Designing a minibinder against the ribosomal N-acetyltransferase YdaF

Target, YdaF from Jeotgalicoccus: MPYKIEVREDLTMREIEVHEYKTLHNLVTINKAYLAEFLPWANFETEPQDYIETLEEWKRSNGESSMMTLGIYYEDHLVGLCGFNTINRMNKSADIGYWLAESHTGKGIMTDCVKSLIKYGYHVLGLNRIAIIVDVENTASIKIPERLGFVREVKMKEYFYRNKGFYDGFMYRMTRLEWDALKK

Starting binder, 63 residues: SRHEPPPPGATKKQRRELALEFVENLGIEGIKKRGAIAIDFALVALKNIDDPESKRIRSLLTQ

Structure prediction before any mutation:
């Protein structure tokens, strides 16, 4: 079964199909300046065809459960990505990465998506520990783990490369027991 | 594993260009002097990118 998570009535996360490559390219392109502030790969130009191989790669990785990359569909429109960047099956741990189109920020969408992905990670993938690593200057993204009750475990000096320089990151953690204690 | 500054959404082309910018900015020896985090950034960006220059960079960084 392809990966699909029903987040709420108007919000689904699912595998992006390869035939949607033009839609994904357009979404990244119209958000280029916004994304590039903290995602330096967004500075570099692409053609729509570059996304065909990318989507095939994500489909393989999703099927192998080594990572999981899902599109966020709000009112049936692709508006961002959310997923597990790396899944360590031996240690039952993973980290979450995400981004949302600027037009859809501030609506609770990403918080709801990340919460549903955490539930999937614990209950379907059998994870024990989930991390979110965020640039210390990315205050919007920092709010996601903080709202969800993650613990800031460590400041990682010069963890991110962007703007030809190095920037610190925060590692936020949640264990399954911590999650169970919070979701009451 | 190592840190994954994971760029959800990057194409192979974008990862390659970012890695080449990184190497141009710091140089192979500069990346090595910074240590494992910098080396991993370049190697992760170049994963499964097999043009001759990308292969050469991976080889130099893993020596």
């Amino acid at each position: 079964m392809p990966y699909k998570i029903e987040v709420r009535e108007d919000l689904t996360m699912r595998e992006i199909e390869v035939h949607e490559y033009k839609t994904l390219h357009n979404l990244v392109t119209i958000n280029k300046a916004y994304l590039a502030e903290f995602l330096p790969w967004a500075n570099f130009e692409t053609e729509p065809q570059d996304y065909i191989e990318t989507l095939e790669e994500w489909k393989r990785s999703n099927g192998e459960s080594s990572m999981m990359t899902l599109g966020i569909y709000y009112e049936d429109h692709l508006v961002g990505l959310c997923g597990f960047n790396t899944i360590n099956r031996m240690n039952k741990s993973a980290d979450i990465g995400y981004w949302l189109a600027e037009s859809h920020t501030g609506k609770g969408i990403m918080t709801d998506c990340v919460k549903s992905l955490i539930k999937y990670g614990y209950h379907v993938l059998g994870l024990n520990r989930i991390a979110i690593i965020v640039d210390v200057e990315n205050t919007a993204s920092i709010k996601i783990p903080e709202r969800l009750g993650f613990v800031r475990e460590v400041k990682m000096k010069e963890y991110f490369y962007r703007n030809k320089g190095f920037y610190d990151g925060f590692m936020y953690r949640m264990t399954r027991l911590e999650w169970d204690a919070l979701k009451k | 594993s190592r840190h994954e500054p994971p760029p959800p959404g990057a194409t192979k082309k974008q990862r390659r260009e970012l890695a080449l910018e990184f190497v141009e900015n710091l140089g192979i020896e500069g990346i090595k002097k910074r240590g494992a985090i910098a080396i991993d950034f370049a190697l992760v960006a170049l994963k499964n990118i097999d043009d001759p220059e990308s292969k050469r960079i991976r080889s130099l960084l893993t020596q």

The site includes the target's β-strands around G97 and W99, a stretch of helix and loop from P40 to E57, and an aromatic patch at Y161 and F166. The binder meets it with an N-terminal loop and three helices. All structures and binding outcomes here are computed, and none has been measured. Each variant is made from the current lead, which at first is the starting binder.

1. Is the effect of P to M at position 8 on affinity positive, negative or null? Positive, by prediction. In the binder's loop, P8 rests against target G97 and makes a backbone hydrogen bond to W99. Methionine keeps both and also reaches target T69, L81 and G83. Its long, flexible, nonpolar side chain probably fills space over the strands that proline leaves empty. This variant becomes the current lead.

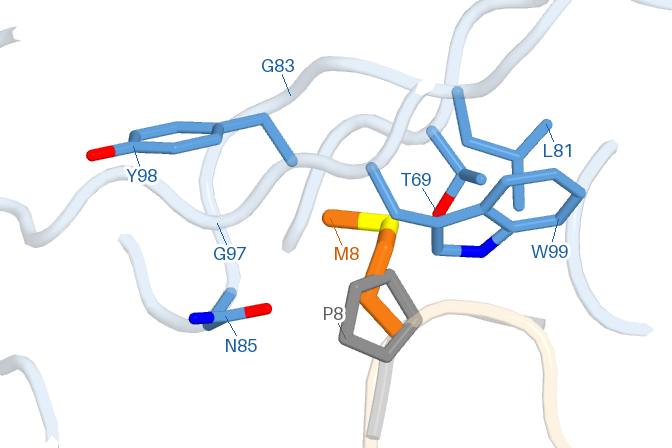
P to M at position 8, with the old side chain gray, the new one orange, and target residues, including T69, L81 and G97, blue. Dashes in these pictures mark polar contacts in a single prediction; the discussion ignores those that don't recur across predictions.

2. Does M to V at position 8 help or harm binding? It is predicted to harm it. Valine touches target G97 and W99, but loses T69, L81 and G83, and the backbone hydrogen bond shifts from W99 to W41. Both side chains are hydrophobic, so reach and shape seem to matter here. M8 stays.

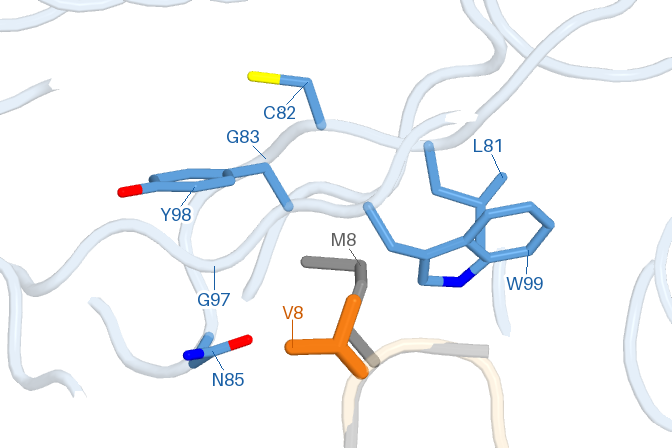
M to V at position 8, with target L81, G83, G97 and W99.

3. If the current lead acquires E to D at position 17, which way does binding move? Probably nowhere, as the prediction stays about flat. Either acid, in the binder's first helix, lies against target F44, so the extra methylene appears dispensable. Binder T11 loses contact with target T46 at no evident cost. The current lead keeps E17.

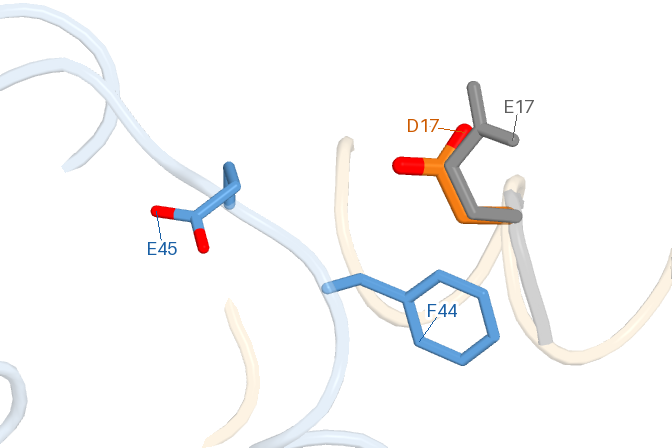
E to D at position 17, with target F44 and E45.

4. How does a variant with E to Q at position 4 and R to L at position 34 stack up against the current lead? Behind it in predicted binding. In the loop, E4 only grazes target T86 and Y159, whereas Q4 lies against Y159 and hydrogen-bonds to its backbone. In the second helix, L34 retains contact with target F166 but cannot form arginine's salt bridge to E158. That loss may outweigh the gain, though neither replacement is tested alone. Both are dropped.

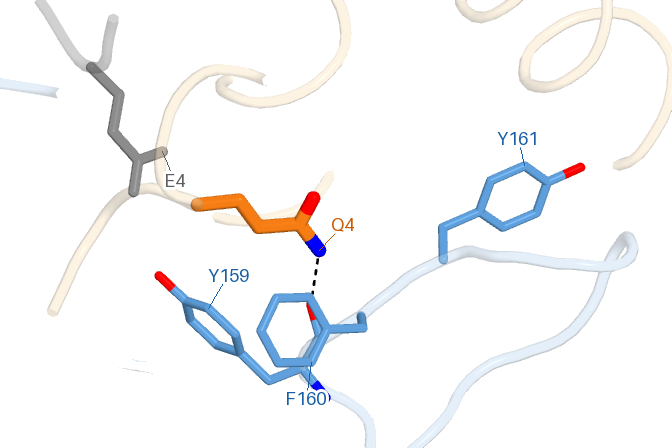
E to Q at position 4, with the old binder overlaid on the new pose beside target Y159, F160 and Y161.

5. Would a variant with R to Q at position 15 and L to I at position 18 bind less well than the current lead? Yes, it is predicted to bind far less well. Both positions lie in the first helix. Neutral Q15 gives up the salt bridge to target E57 and finds no lasting partner, while I18 holds target W41 and F44 but loses P40 and Y161. Binder T11 and K12 also lose packing, suggesting a looser fit where the helix begins. Neither replacement is kept.

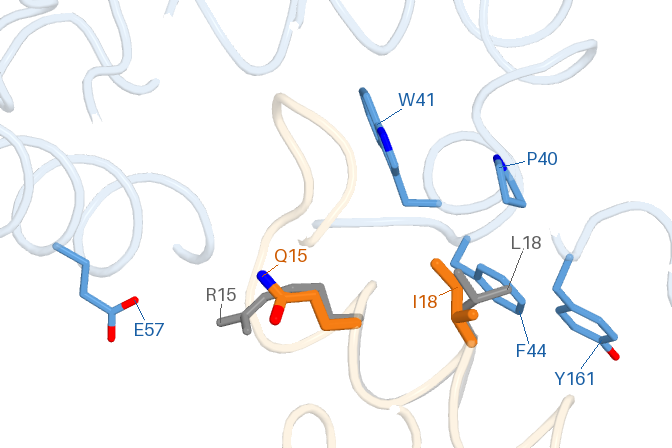
R to Q at position 15 and L to I at position 18, with target P40, W41, F44, E57 and Y161.

6. Good or bad for binding: H to S at position 3? Neither, as modelled. Neither histidine nor serine makes a lasting target contact from this spot near the binder's N-terminus, so there appears to be little to gain or lose. H3 stays.

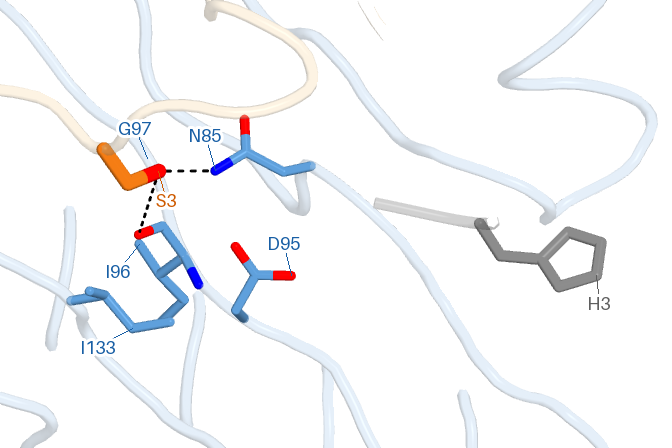
H to S at position 3, with the old binder overlaid on the new pose beside target N85, D95 and I133.

7. Is the effect of T to Q at position 11 positive, negative or null? Strongly negative for predicted affinity. T11, just before the binder's first helix, sits against target T46, D50 and Y51. Glutamine trades D50 for T54, and binder E21 comes away from target F44. The longer side chain may fit poorly in a space suited to compact threonine, which is retained.

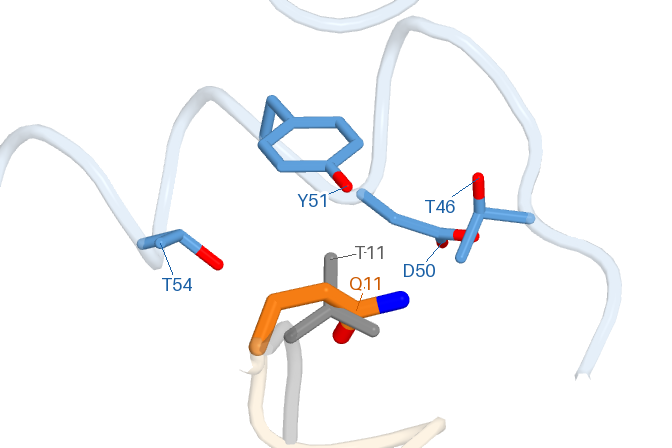
T to Q at position 11, with target T46, D50, Y51 and T54.

8. Do E to F at position 4 and T to Y at position 11 together help or harm? They greatly harm computed binding. The variant cannot be placed reliably on the target, so contacts offer no explanation. A bulky ring at position 11 is a plausible cause given variant 7, but F4 may contribute. Both are discarded.

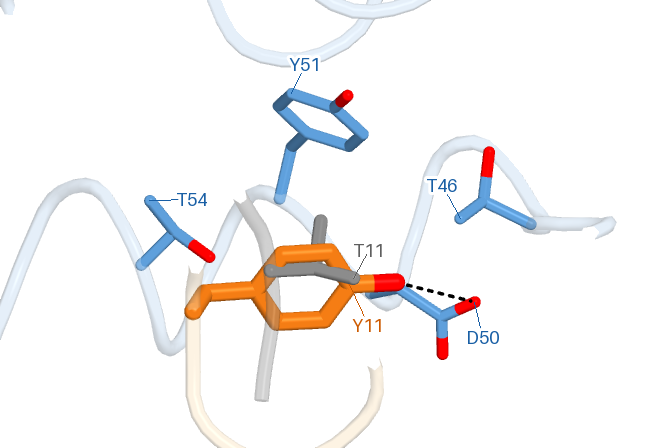
T to Y at position 11, with target T46, D50, Y51 and T54.

9. Suppose the current lead takes on T to Q at position 11 and N to R at position 48: where does binding go? Sharply downward, in the prediction. Q11 again reaches target T54, this time giving up Y51. N48, in a later binder loop, just brushes target E57, and arginine makes no steady contact despite its complementary charge. Packing of binder K12 against target E53, and of binder F41 against target Y161, also disappears. Variant 7 suggests that Q11 is enough to explain the fall. The current lead stands.

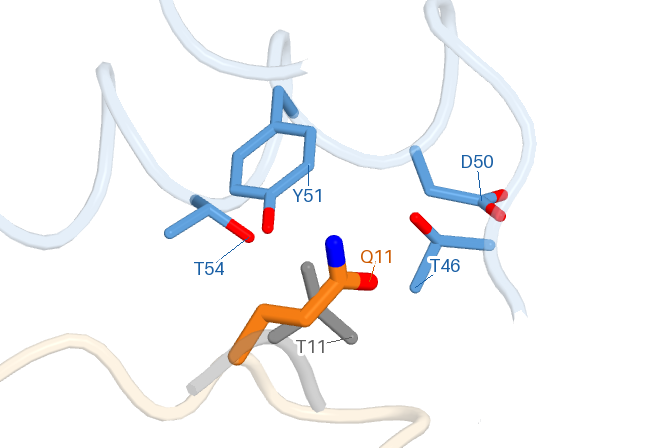
T to Q at position 11 in the double variant, with target T46, D50, Y51 and T54.

10. How does L to I at position 18, alone, compare with the current lead? It falls behind in modelled binding. Leucine spans target P40, W41, F44 and Y161, linking two parts of the site. Isoleucine, the same size but branched nearer the backbone, reaches only W41 and F44, and binder E21 also slips off F44. The drop is smaller than in variant 5, implying that replacing R15 adds to the harm there. L18 stays.

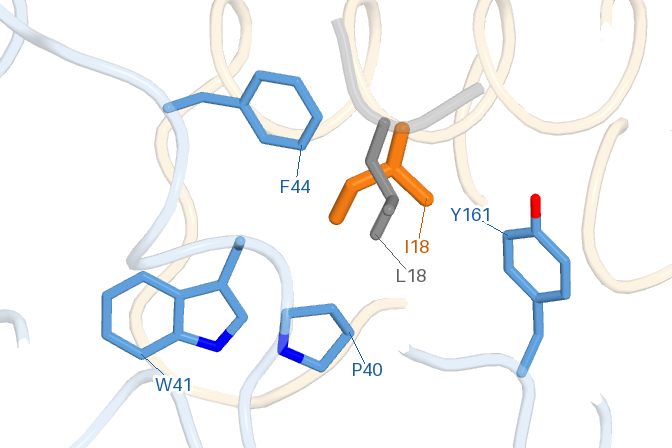
L to I at position 18, with target P40, W41, F44 and Y161.

11. Would E to K at position 21 make the binder bind less well? Yes, weaker binding is expected. From the first helix, E21 lies against target F44 and K164 and hydrogen-bonds to Y161. Lysine only skims F44, and its positive charge may be repelled by K164. Nearby, binder L18 loses target Y161, and binder N25 loses its hydrogen bond to the K164 backbone. E21 is kept.

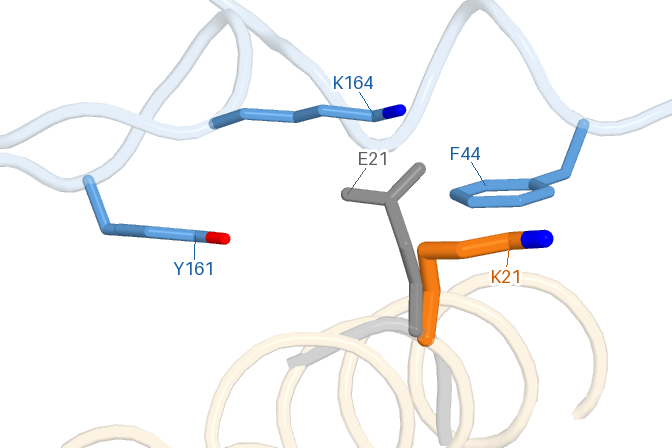
E to K at position 21, with target F44, Y161 and K164.

12. Good or bad for binding: R to P at position 2 with P to F at position 7? Good, according to the prediction. Their own contacts do not explain it: before and after, position 2 has no stable partner and position 7 hardly reaches target W41. The gains are elsewhere in the loop, where binder E4 hydrogen-bonds to target T86, and binder P6 meets target L39 and makes a backbone hydrogen bond to W41. Proline restricts the backbone, so adding one and removing another may reshape the loop. Both replacements enter the current lead.

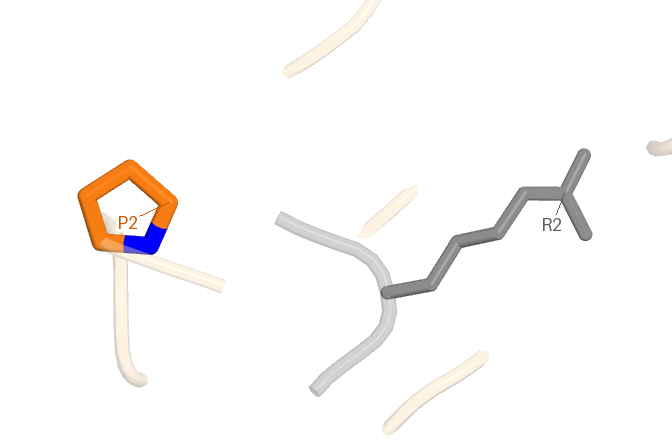
R to P at position 2, with the old binder overlaid on the new pose and no target residue near enough to draw.

13. In this new lead, is the effect of E to D at position 17 positive, negative or null? Essentially null for predicted affinity. Aspartate again preserves contact with target F44. Binder T11 regains target T46, while binder E4 loses its hydrogen bond to target T86 and binder K13 its salt bridge to target D50. These shifts either balance or matter little. E17 stays.

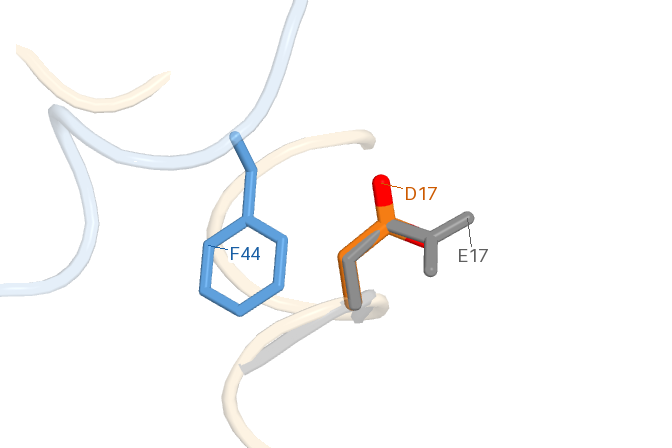
E to D at position 17, with target F44.

14. Does pairing M to V at position 8 with Q to K at position 14 help or harm? It harms predicted binding severely. In the current lead, M8 covers the target's strands, and Q14, in the first helix, hydrogen-bonds to the backbone of target W41 and F44. The variant has no dependable pose to compare. Valine is already unfavorable alone, and a charge beside those aromatic residues may compound the damage. Neither is adopted.

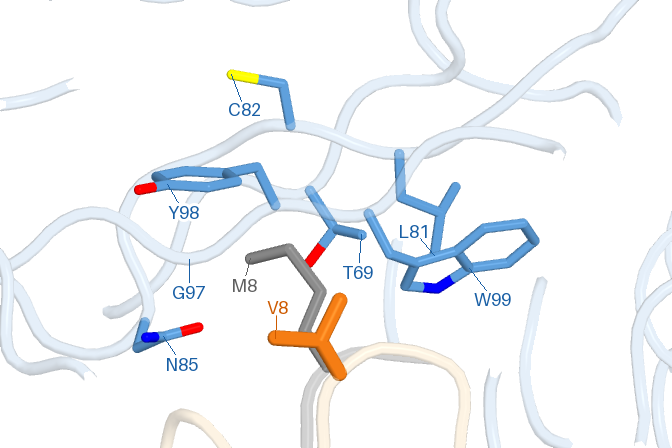
M to V at position 8, with target T69, L81, G97 and W99.

15. If the current lead acquires E to F at position 4 and M to P at position 8, which way does binding move? Downward, the model predicts. F4 keeps a backbone hydrogen bond to target Y159 and leans on that residue, but loses N85 and T86. P8 keeps its backbone bond to target W99 but loses L81, C82, G83 and G97. Binder P6 also lets go of target L39 and W41. The result agrees with variant 1, although the share due to F4 is unknown. The current lead is unchanged.

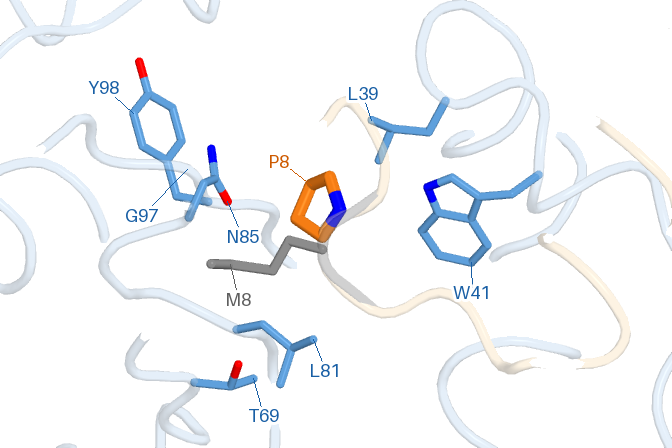
M to P at position 8, with target L39, W41, L81 and G97.

16. How does a variant with H to W at position 3 and G to Y at position 9 measure up to the current lead? It trails in computed binding. W3 has only a glancing contact with target Y159, where H3 sits more closely. Loop residue G9 touches the target lightly, whereas Y9 meets W58, T69, L81, C82, G97 and W99 and hydrogen-bonds to the backbone of G83 and G97. Yet binder M8 loses L81 and C82, so tyrosine may be competing for methionine's space. Losing glycine's flexibility or adding W3 could also be costly. Both replacements are dropped.

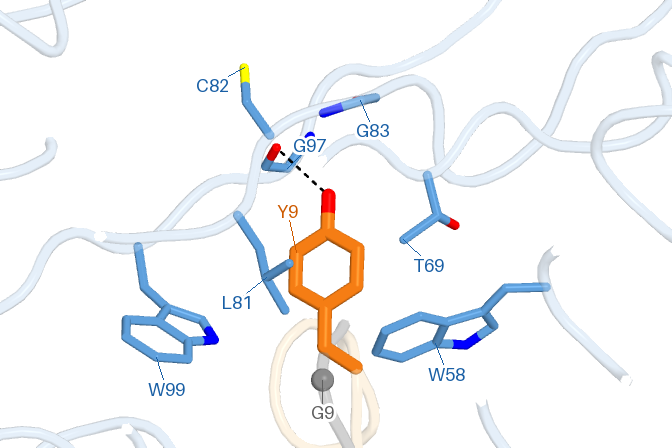
G to Y at position 9, with target W58, L81, C82, G97 and W99.

17. Would a variant with H to A at position 3 and Q to M at position 14 bind less well than the current lead? No, it is predicted to bind better. A3 only brushes target D95, I133 and Y159. M14 gives up glutamine's hydrogen bonds but still lies against target W41, F44 and T46, a largely aromatic surface that may suit a nonpolar side chain. Binder G9 and T11 gain hydrogen bonds to target Y51 and T46 respectively, while binder E4 and K13 lose polar contacts. Neither replacement can be credited alone, and both are carried forward.

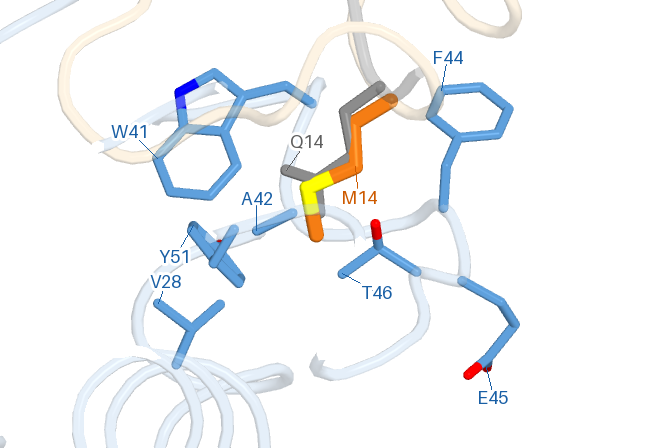
Q to M at position 14, with target W41, F44, T46 and Y51.

Variant 17 is the best design overall, with predicted binding far better than the starting binder's. It carries P2, A3, F7, M8 and M14.

Final sequence: SPAEPPFMGATKKMRRELALEFVENLGIEGIKKRGAIAIDFALVALKNIDDPESKRIRSLLTQ

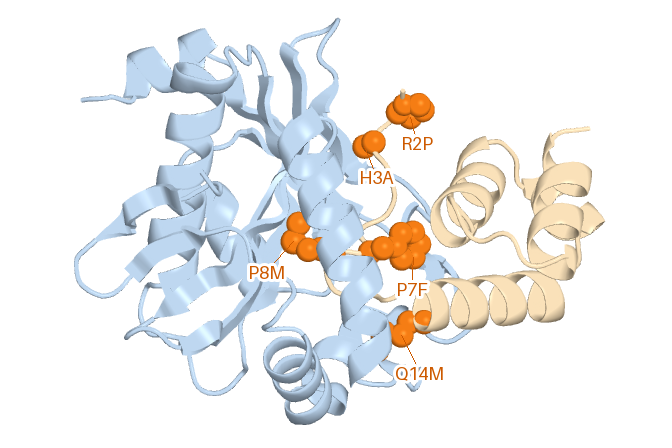
The final complex, with the target pale blue, the binder pale orange, and side chains that differ from the start as orange spheres.

Against this target, the predictions favor a long, flexible, nonpolar side chain at binder position 8 to reach the strands around target L81 and G97, and compact threonine at position 11. They favor leucine at position 18 to span target P40, W41, F44 and Y161, and glutamate at position 21 beside target Y161 and K164. With less certainty, because the evidence comes from paired replacements, they favor M14 with A3, P2 with F7, glycine at position 9, and arginine at positions 15 and 34, although the R15 salt bridge is absent from the final interface. Binder F22, N25, L26 and F41 cover the target's Y161 and F166 patch but are untested. Position 17 accepts either acid.

The predictions disfavor valine or proline at position 8, larger residues at 11, isoleucine at 18, and lysine at 21 and possibly 14. They also caution against adding contacts that displace a well-fitted neighbor.